A minibinder against a Pseudonocardia cupin, edit by edit

The target was a cupin from Pseudonocardia, or possibly one domain of that protein. Its binding site combined strands, loops and helices.

Target sequence: MSFVKYTAEDASWMRFADRRIFLGDVVDASNSTSMGVGLAHFGAGESMPWTPSYDEAVVVLDGEFTVERGAERVTAGPGEIIWLRPGPEVVYRAGPEPVTLAFATHPVWTSTDETAAAASVLQPVALAEVEGANR

Starting binder, 82 residues: SNSGLSPEEQQELDAMVLSKGKTTMKELVKVDDASEEEVIQMMEDTYEYLLEKYDLSEQAVWQLKRYMMNGIANLKAKRAAQ

Here is the predicted structure of the unmutated complex.
């Protein structure tokens, strides 16, 4: 089939360390040779330091989401997009309410050795755990 | 095959095996006529079988293990809710 719908049930969910931060890939190395696509959930006030070695677009679906590096920051709400180029470490941060977002990367974000090593803090989790945190 | 695959051929092999692994783990979560321990063993056996049968890239091995671990986590959550 030339196009497919994905939902949270299709995603490969992972939790960032012990934080209420969940990433769920729906397009990854199993079905793409170029872009990656996923969903994410950040609990209220949670933050994730991360060094993106890929291009990334973030589409905020609910809540307010901030990308920051030192004093530089950009905040997006529902329906707004943040675009990131590969670069130095940033902090992704949810505002006072939980955040739901979609993201796309080029290439698939787990396809580089640097990203794969950094992803070692991501632990596979059940969808039920993600759904519980979304409440 | 000869001693190596082109990067493109490796990527195609990885994708095929990862797709099979992801699908199989999802189906194993649905098994209800075996114990949790037995299904976990089936998931682990699938992982080892695919690693033995195919010469996967390091990244694909890593990802396949994560599909297995996702399957185990989802199975446990499903059985706990019963």
């Amino acid at each position: 089939m030339s196009f497919v719908k994905y939902t949270a049930e299709d995603a490969s969910w992972m939790r960032f360390a012990d934080r209420r931060i969940f990433l769920g890939d729906v397009v990854d190395a199993s079905n793409s040779t170029s872009m990656g696509v996923g969903l994410a959930h950040f609990g209220a006030g949670e933050s994730m330091p991360w060094t993106p070695s890929y291009d990334e677009a973030v589409v905020v679906l609910d809540g307010e989401f901030t990308v920051e590096r030192g004093a530089e920051r950009v905040t997006a709400g529902p329906g707004e997009i943040i675009w990131l180029r590969p670069g130095p470490e940033v902090v992704y941060r949810a505002g006072p309410e939980p955040v739901t977002l979609a993201f796309a990367t080029h290439p698939v974000w787990t396809s580089t050795d640097e990203t794969a090593a950094a992803a070692s803090v991501l632990q596979p989790v059940a969808l039920a755990e993600v759904e519980g945190a979304n409440r | 095959s000869n001693s190596g695959l082109s990067p493109e051929e490796q990527q195609e092999l990885d994708a095929m095996v990862l797709s099979k692994g992801k699908t199989t783990m999802k189906e194993l979560v649905k098994v209800d006529d075996a114990s949790e321990e037995e299904v976990i063993q089936m998931m682990e056996d699938t992982y080892e079988y695919l690693l033995e049968k195919y010469d996967l890239s390091e990244q694909a091995v890593w990802q396949l293990k994560r599909y297995m671990m996702n399957g185990i986590a989802n199975l446990k959550a499903k059985r706990a809710a019963q």

Helix 1 of the binder lay along the target loop from D28 to T33. Helix 3 crossed target S12 to M14, the stretch from P124 to L127, and the region around T110. All structures and binding effects described here came from computational prediction, not from experiments. Each variant was made from the best design so far, the incumbent, and compared with it. Edits always name binder residues.

The first variant was R66→P, in helix 3, where the arginine rested against target M14 and P124. It was predicted to be harmful. Proline kept only the M14 contact, and binder Y67 lost its hydrogen bond to target S30, although binder K22 gained a salt bridge to target D28 and a hydrogen bond to S30. Proline lacks a backbone NH and probably strained the helix.

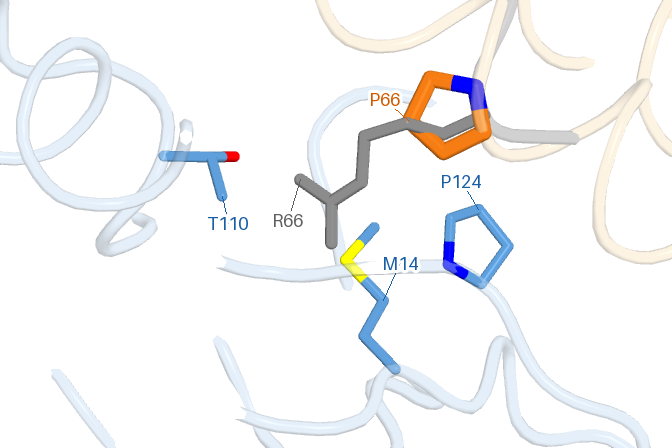
R66→P, with the old side chain in gray, the new one in orange, and target M14, T110 and P124 in blue. Each close-up shows one of several predicted models, with close polar atoms joined by dashes; the discussion ignores those that don't recur across predictions.

A73→S changed a helix 3 alanine that sat against target V125 and A126. Predicted affinity decreased sharply. Serine touched only A126, and binder N74 lost its hydrogen bond to the backbone of target L127. A hydroxyl may be a poor match for this nonpolar patch.

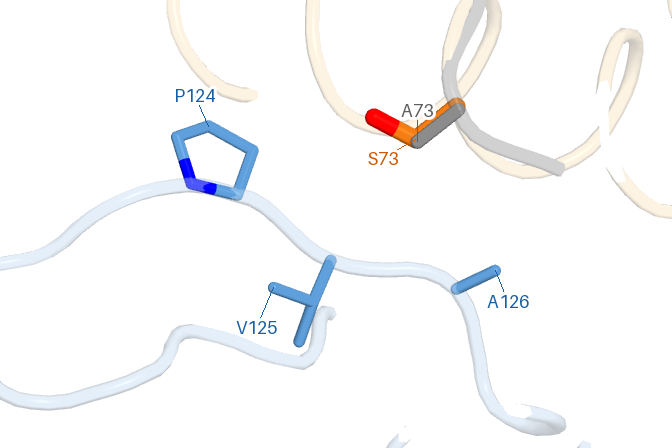
A73→S with target P124, V125 and A126.

Next came Q59→E, at a helix 3 glutamine that leaned on target S111. The edit was predicted to be harmless but brought no gain. Glutamate only grazed target T110 and T115, while binder W62 picked up a contact with T115. The S111 contact therefore seemed dispensable.

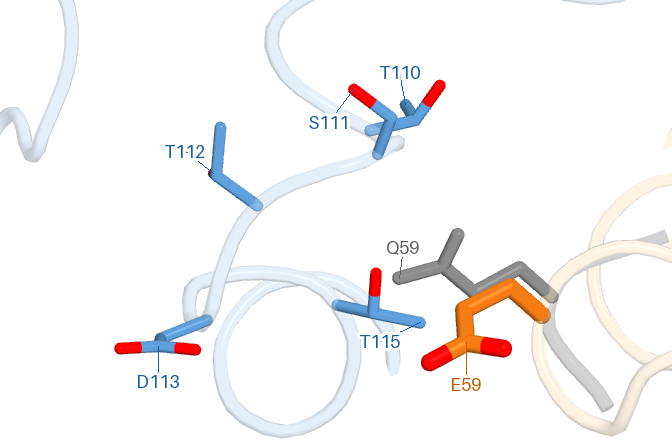
Q59→E with target T110 to D113 and T115.

In helix 1, A15→S replaced an alanine that just brushed target A29 and S30. Predicted affinity stayed about level. Serine hydrogen-bonded to the backbone of both residues, but such bonds may merely repay the cost of displacing water.

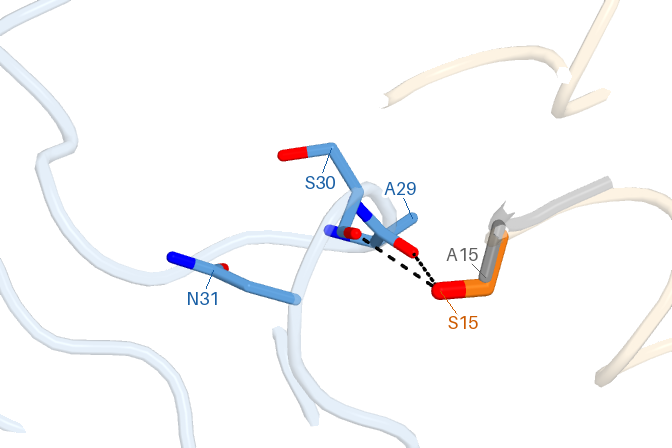
A15→S with target A29, S30 and N31.

One turn along, L18→Y altered a leucine nestled against target A29 and S30. This was predicted to be very harmful. The complex could not be modelled reliably, so the new contacts were unknown. The rigid aromatic ring may have been too large for the space beside the loop.

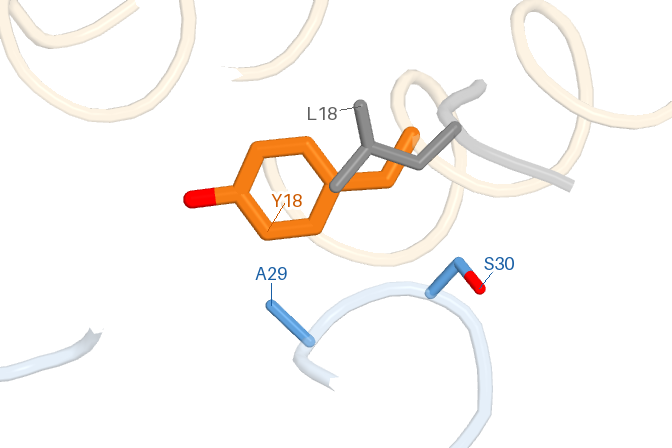
L18→Y with target A29 and S30.

N70→F replaced a helix 3 asparagine that touched target S12 and hydrogen-bonded to the backbone of W13 and V125. Predicted affinity fell steeply, and no dependable binding arrangement emerged. Phenylalanine adds bulk and cannot make those hydrogen bonds, either of which could account for the loss.

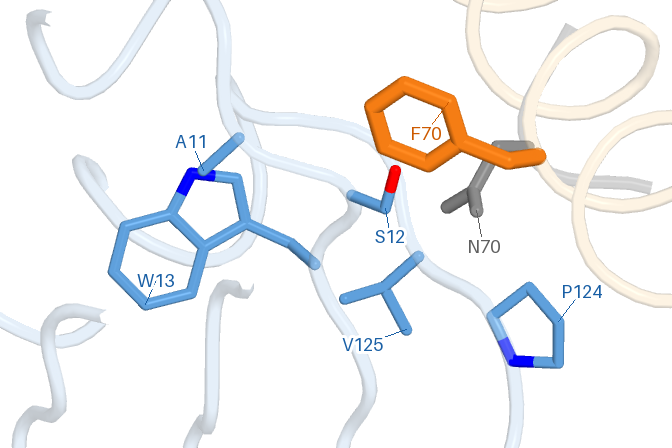
N70→F with target A11, S12, W13, P124 and V125.

K26→H changed a helix 1 lysine in faint contact with target D10. The predicted effect was neutral. Histidine found no consistent partner, while binder Q59 gained a hydrogen bond to the backbone of target T112 and binder W62 reached target T115. The lysine apparently contributed little. The starting design remained the incumbent.

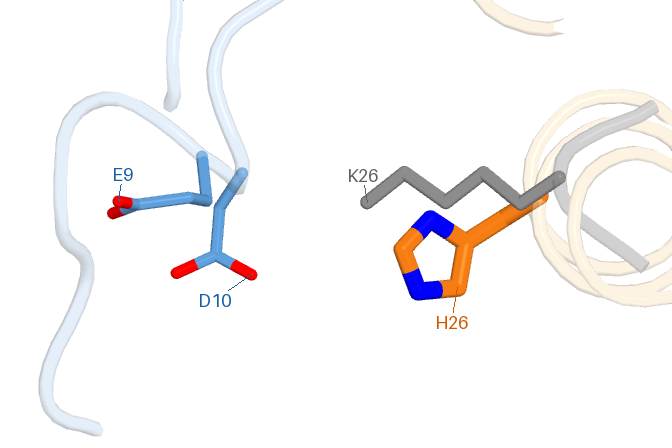
K26→H with target E9 and D10.

R66→S returned to the arginine lying against target M14 and P124. It was predicted to be helpful, and this variant became the incumbent. Serine hardly reached either residue, but binder W62 gained contacts with target T115 and A118, and binder K22 formed a salt bridge with target D28. That bridge had also appeared with proline, so it was no guarantee of improvement. More plausibly, a short side chain let the binder settle against the target without proline's cost to the helix.

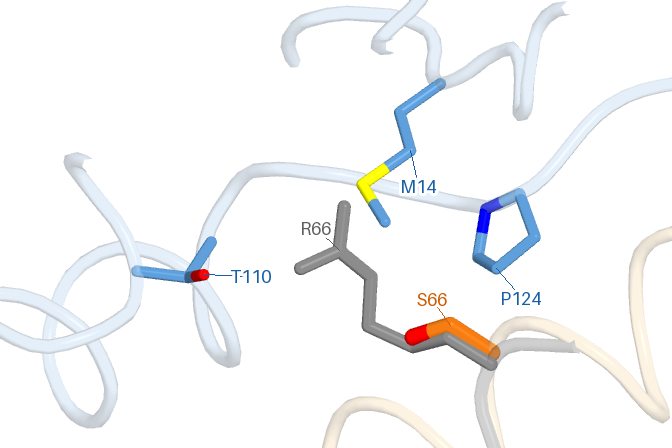
R66→S with target M14, T110 and P124.

With S66 in place, N70→D changed the asparagine bonded to the backbone of target W13 and V125. Predicted affinity decreased greatly. Aspartate lost those bonds and only skimmed target S12, W13, P124 and V125. It has nearly asparagine's shape, but carries a negative charge and normally cannot donate a side-chain hydrogen bond. This suggested that the amide's chemistry mattered, beyond its size.

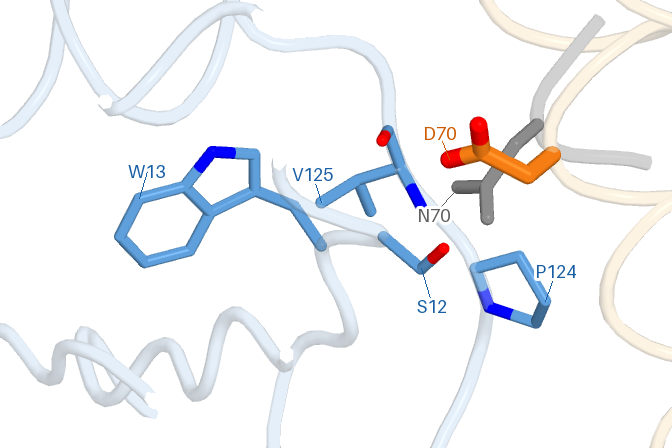
N70→D with target S12, W13, P124 and V125.

M69→E replaced the neighboring methionine, which lay against target P124. The swap was predicted to be harmless, with no clear benefit. Glutamate kept the contact, perhaps through its methylene groups while its charge stayed in water.

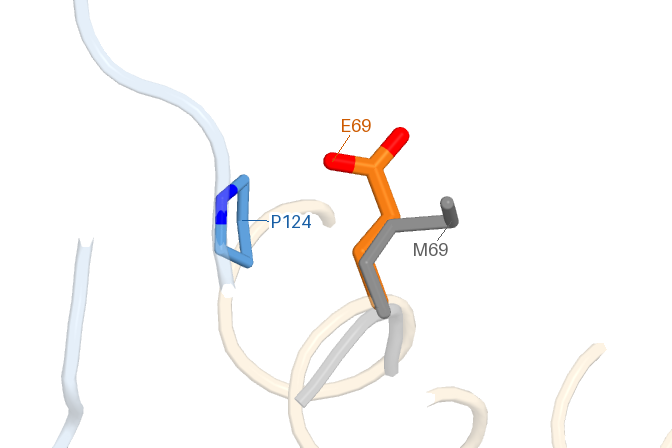
M69→E with target P124.

S66→Y edited the newly adopted serine, which lightly touched target M14 and P124. The prediction was a large decrease in affinity. Tyrosine pressed against both residues and hydrogen-bonded to the backbone of target W13, but binder W62 lost a contact with M14. As arginine may have done, the bulky side chain probably made contacts of its own at the expense of the surrounding fit.

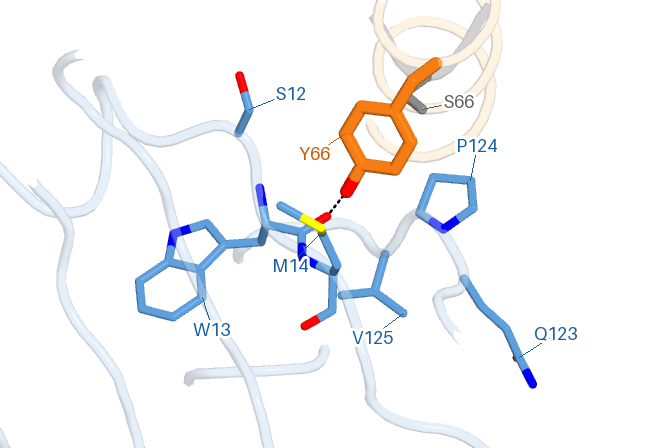
S66→Y with target S12 to M14 and Q123 to V125.

A73→R revisited the alanine facing target V125 and A126. It was predicted to be harmful. Arginine retained both contacts and added a hydrogen bond to the backbone of target P124 and a salt bridge with E129, while binder W62 lost touch with target A118. The contacts did not clearly explain the decline, though confining a flexible, charged side chain beside a nonpolar patch may have been costly.

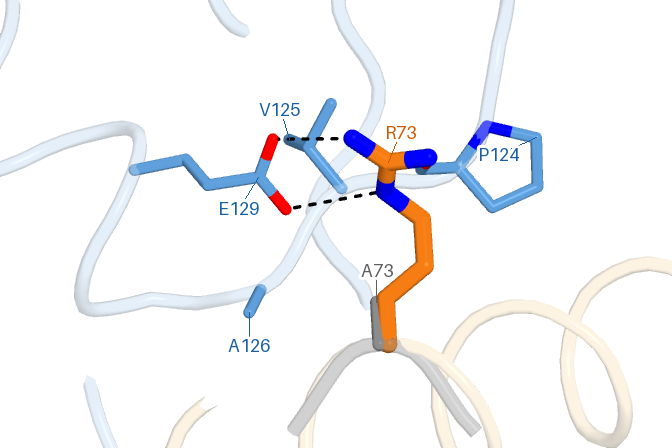
A73→R with target P124, V125, A126 and E129.

L18→Q changed the leucine seated on target A29 and S30, and predicted affinity decreased. Glutamine kept only S30. Binder W62 lost target T115 and A118, although binder Q59 gained a hydrogen bond to the backbone of target T110. Taken with the tyrosine result, this suggested a need for a nonpolar side chain of moderate size.

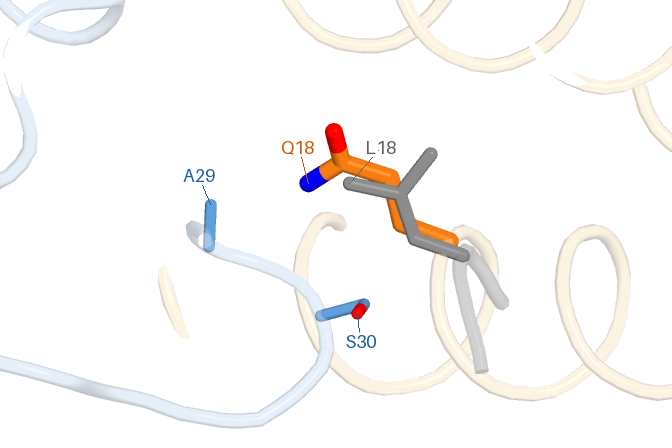
L18→Q with target A29 and S30.

N70→R again replaced the asparagine linking the backbones of target W13 and V125. It was predicted to be severely harmful, and the binder could not be placed with confidence. Arginine can donate hydrogen bonds, but it was probably too long to reproduce the geometry of the short, neutral amide.

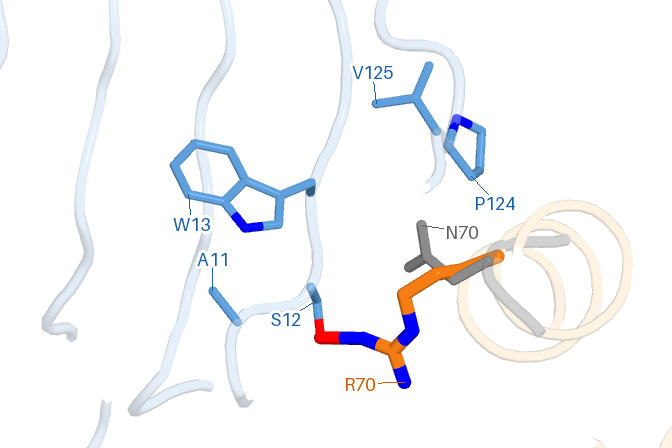
N70→R with target A11, S12, W13, P124 and V125.

A73→L substituted leucine for the alanine beside target V125 and A126. Predicted affinity was essentially unchanged, so the incumbent stayed. Leucine preserved both contacts. Since serine and arginine had fared poorly, nonpolar character seemed to matter more here than size.

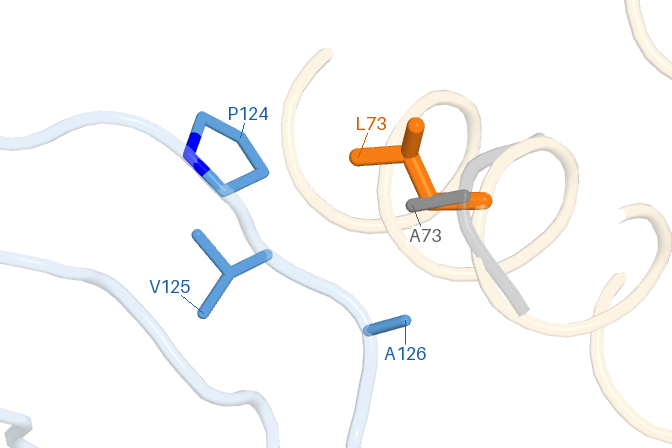
A73→L with target P124, V125 and A126.

A15→L changed the helix 1 alanine that scarcely reached target A29 and S30. The edit was predicted to be helpful and was kept. Leucine lay snugly along target S30, N31 and S32. It probably covered loop surface that alanine and serine were too short to reach, showing that even a polar loop can offer useful packing.

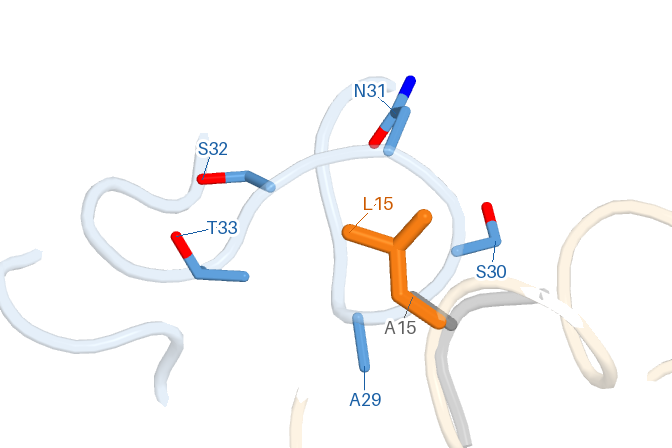
A15→L with target A29 to T33.

The best design overall carried A15→L/R66→S. It had higher predicted affinity than the starting design, and its interface was modelled with confidence.

Final binder: SNSGLSPEEQQELDLMVLSKGKTTMKELVKVDDASEEEVIQMMEDTYEYLLEKYDLSEQAVWQLKSYMMNGIANLKAKRAAQ

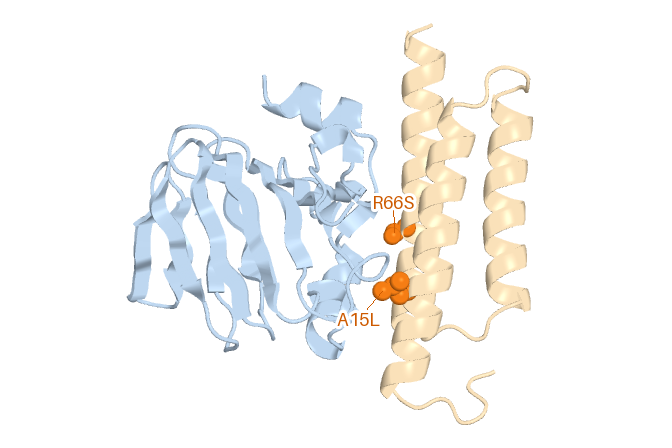
The final complex, with the target in pale blue, the binder in pale orange, and the side chains changed from the start as orange spheres.

For this target, the predictions favored asparagine at binder position 70, hydrogen-bonded to the backbone of target W13 and V125; aromatic and charged replacements all did much worse. They favored leucine at positions 15 and 18 against the target's A29 to S32 loop, a nonpolar alanine or leucine at 73 against V125 and A126, and a small serine at 66. Positions 26, 59 and 69 each tolerated the single substitution tried.

Other binder residues supported the final model but were never edited: Q11 met target T33, K22 and Y67 engaged D28, W62 lay against M14, T110 and A119, Q63 bonded to T110, and N74 bonded to the L127 backbone. The predictions argued against proline or bulky side chains at 66, tyrosine or glutamine at 18, and polar or charged residues at 73, even where a substitution added hydrogen bonds.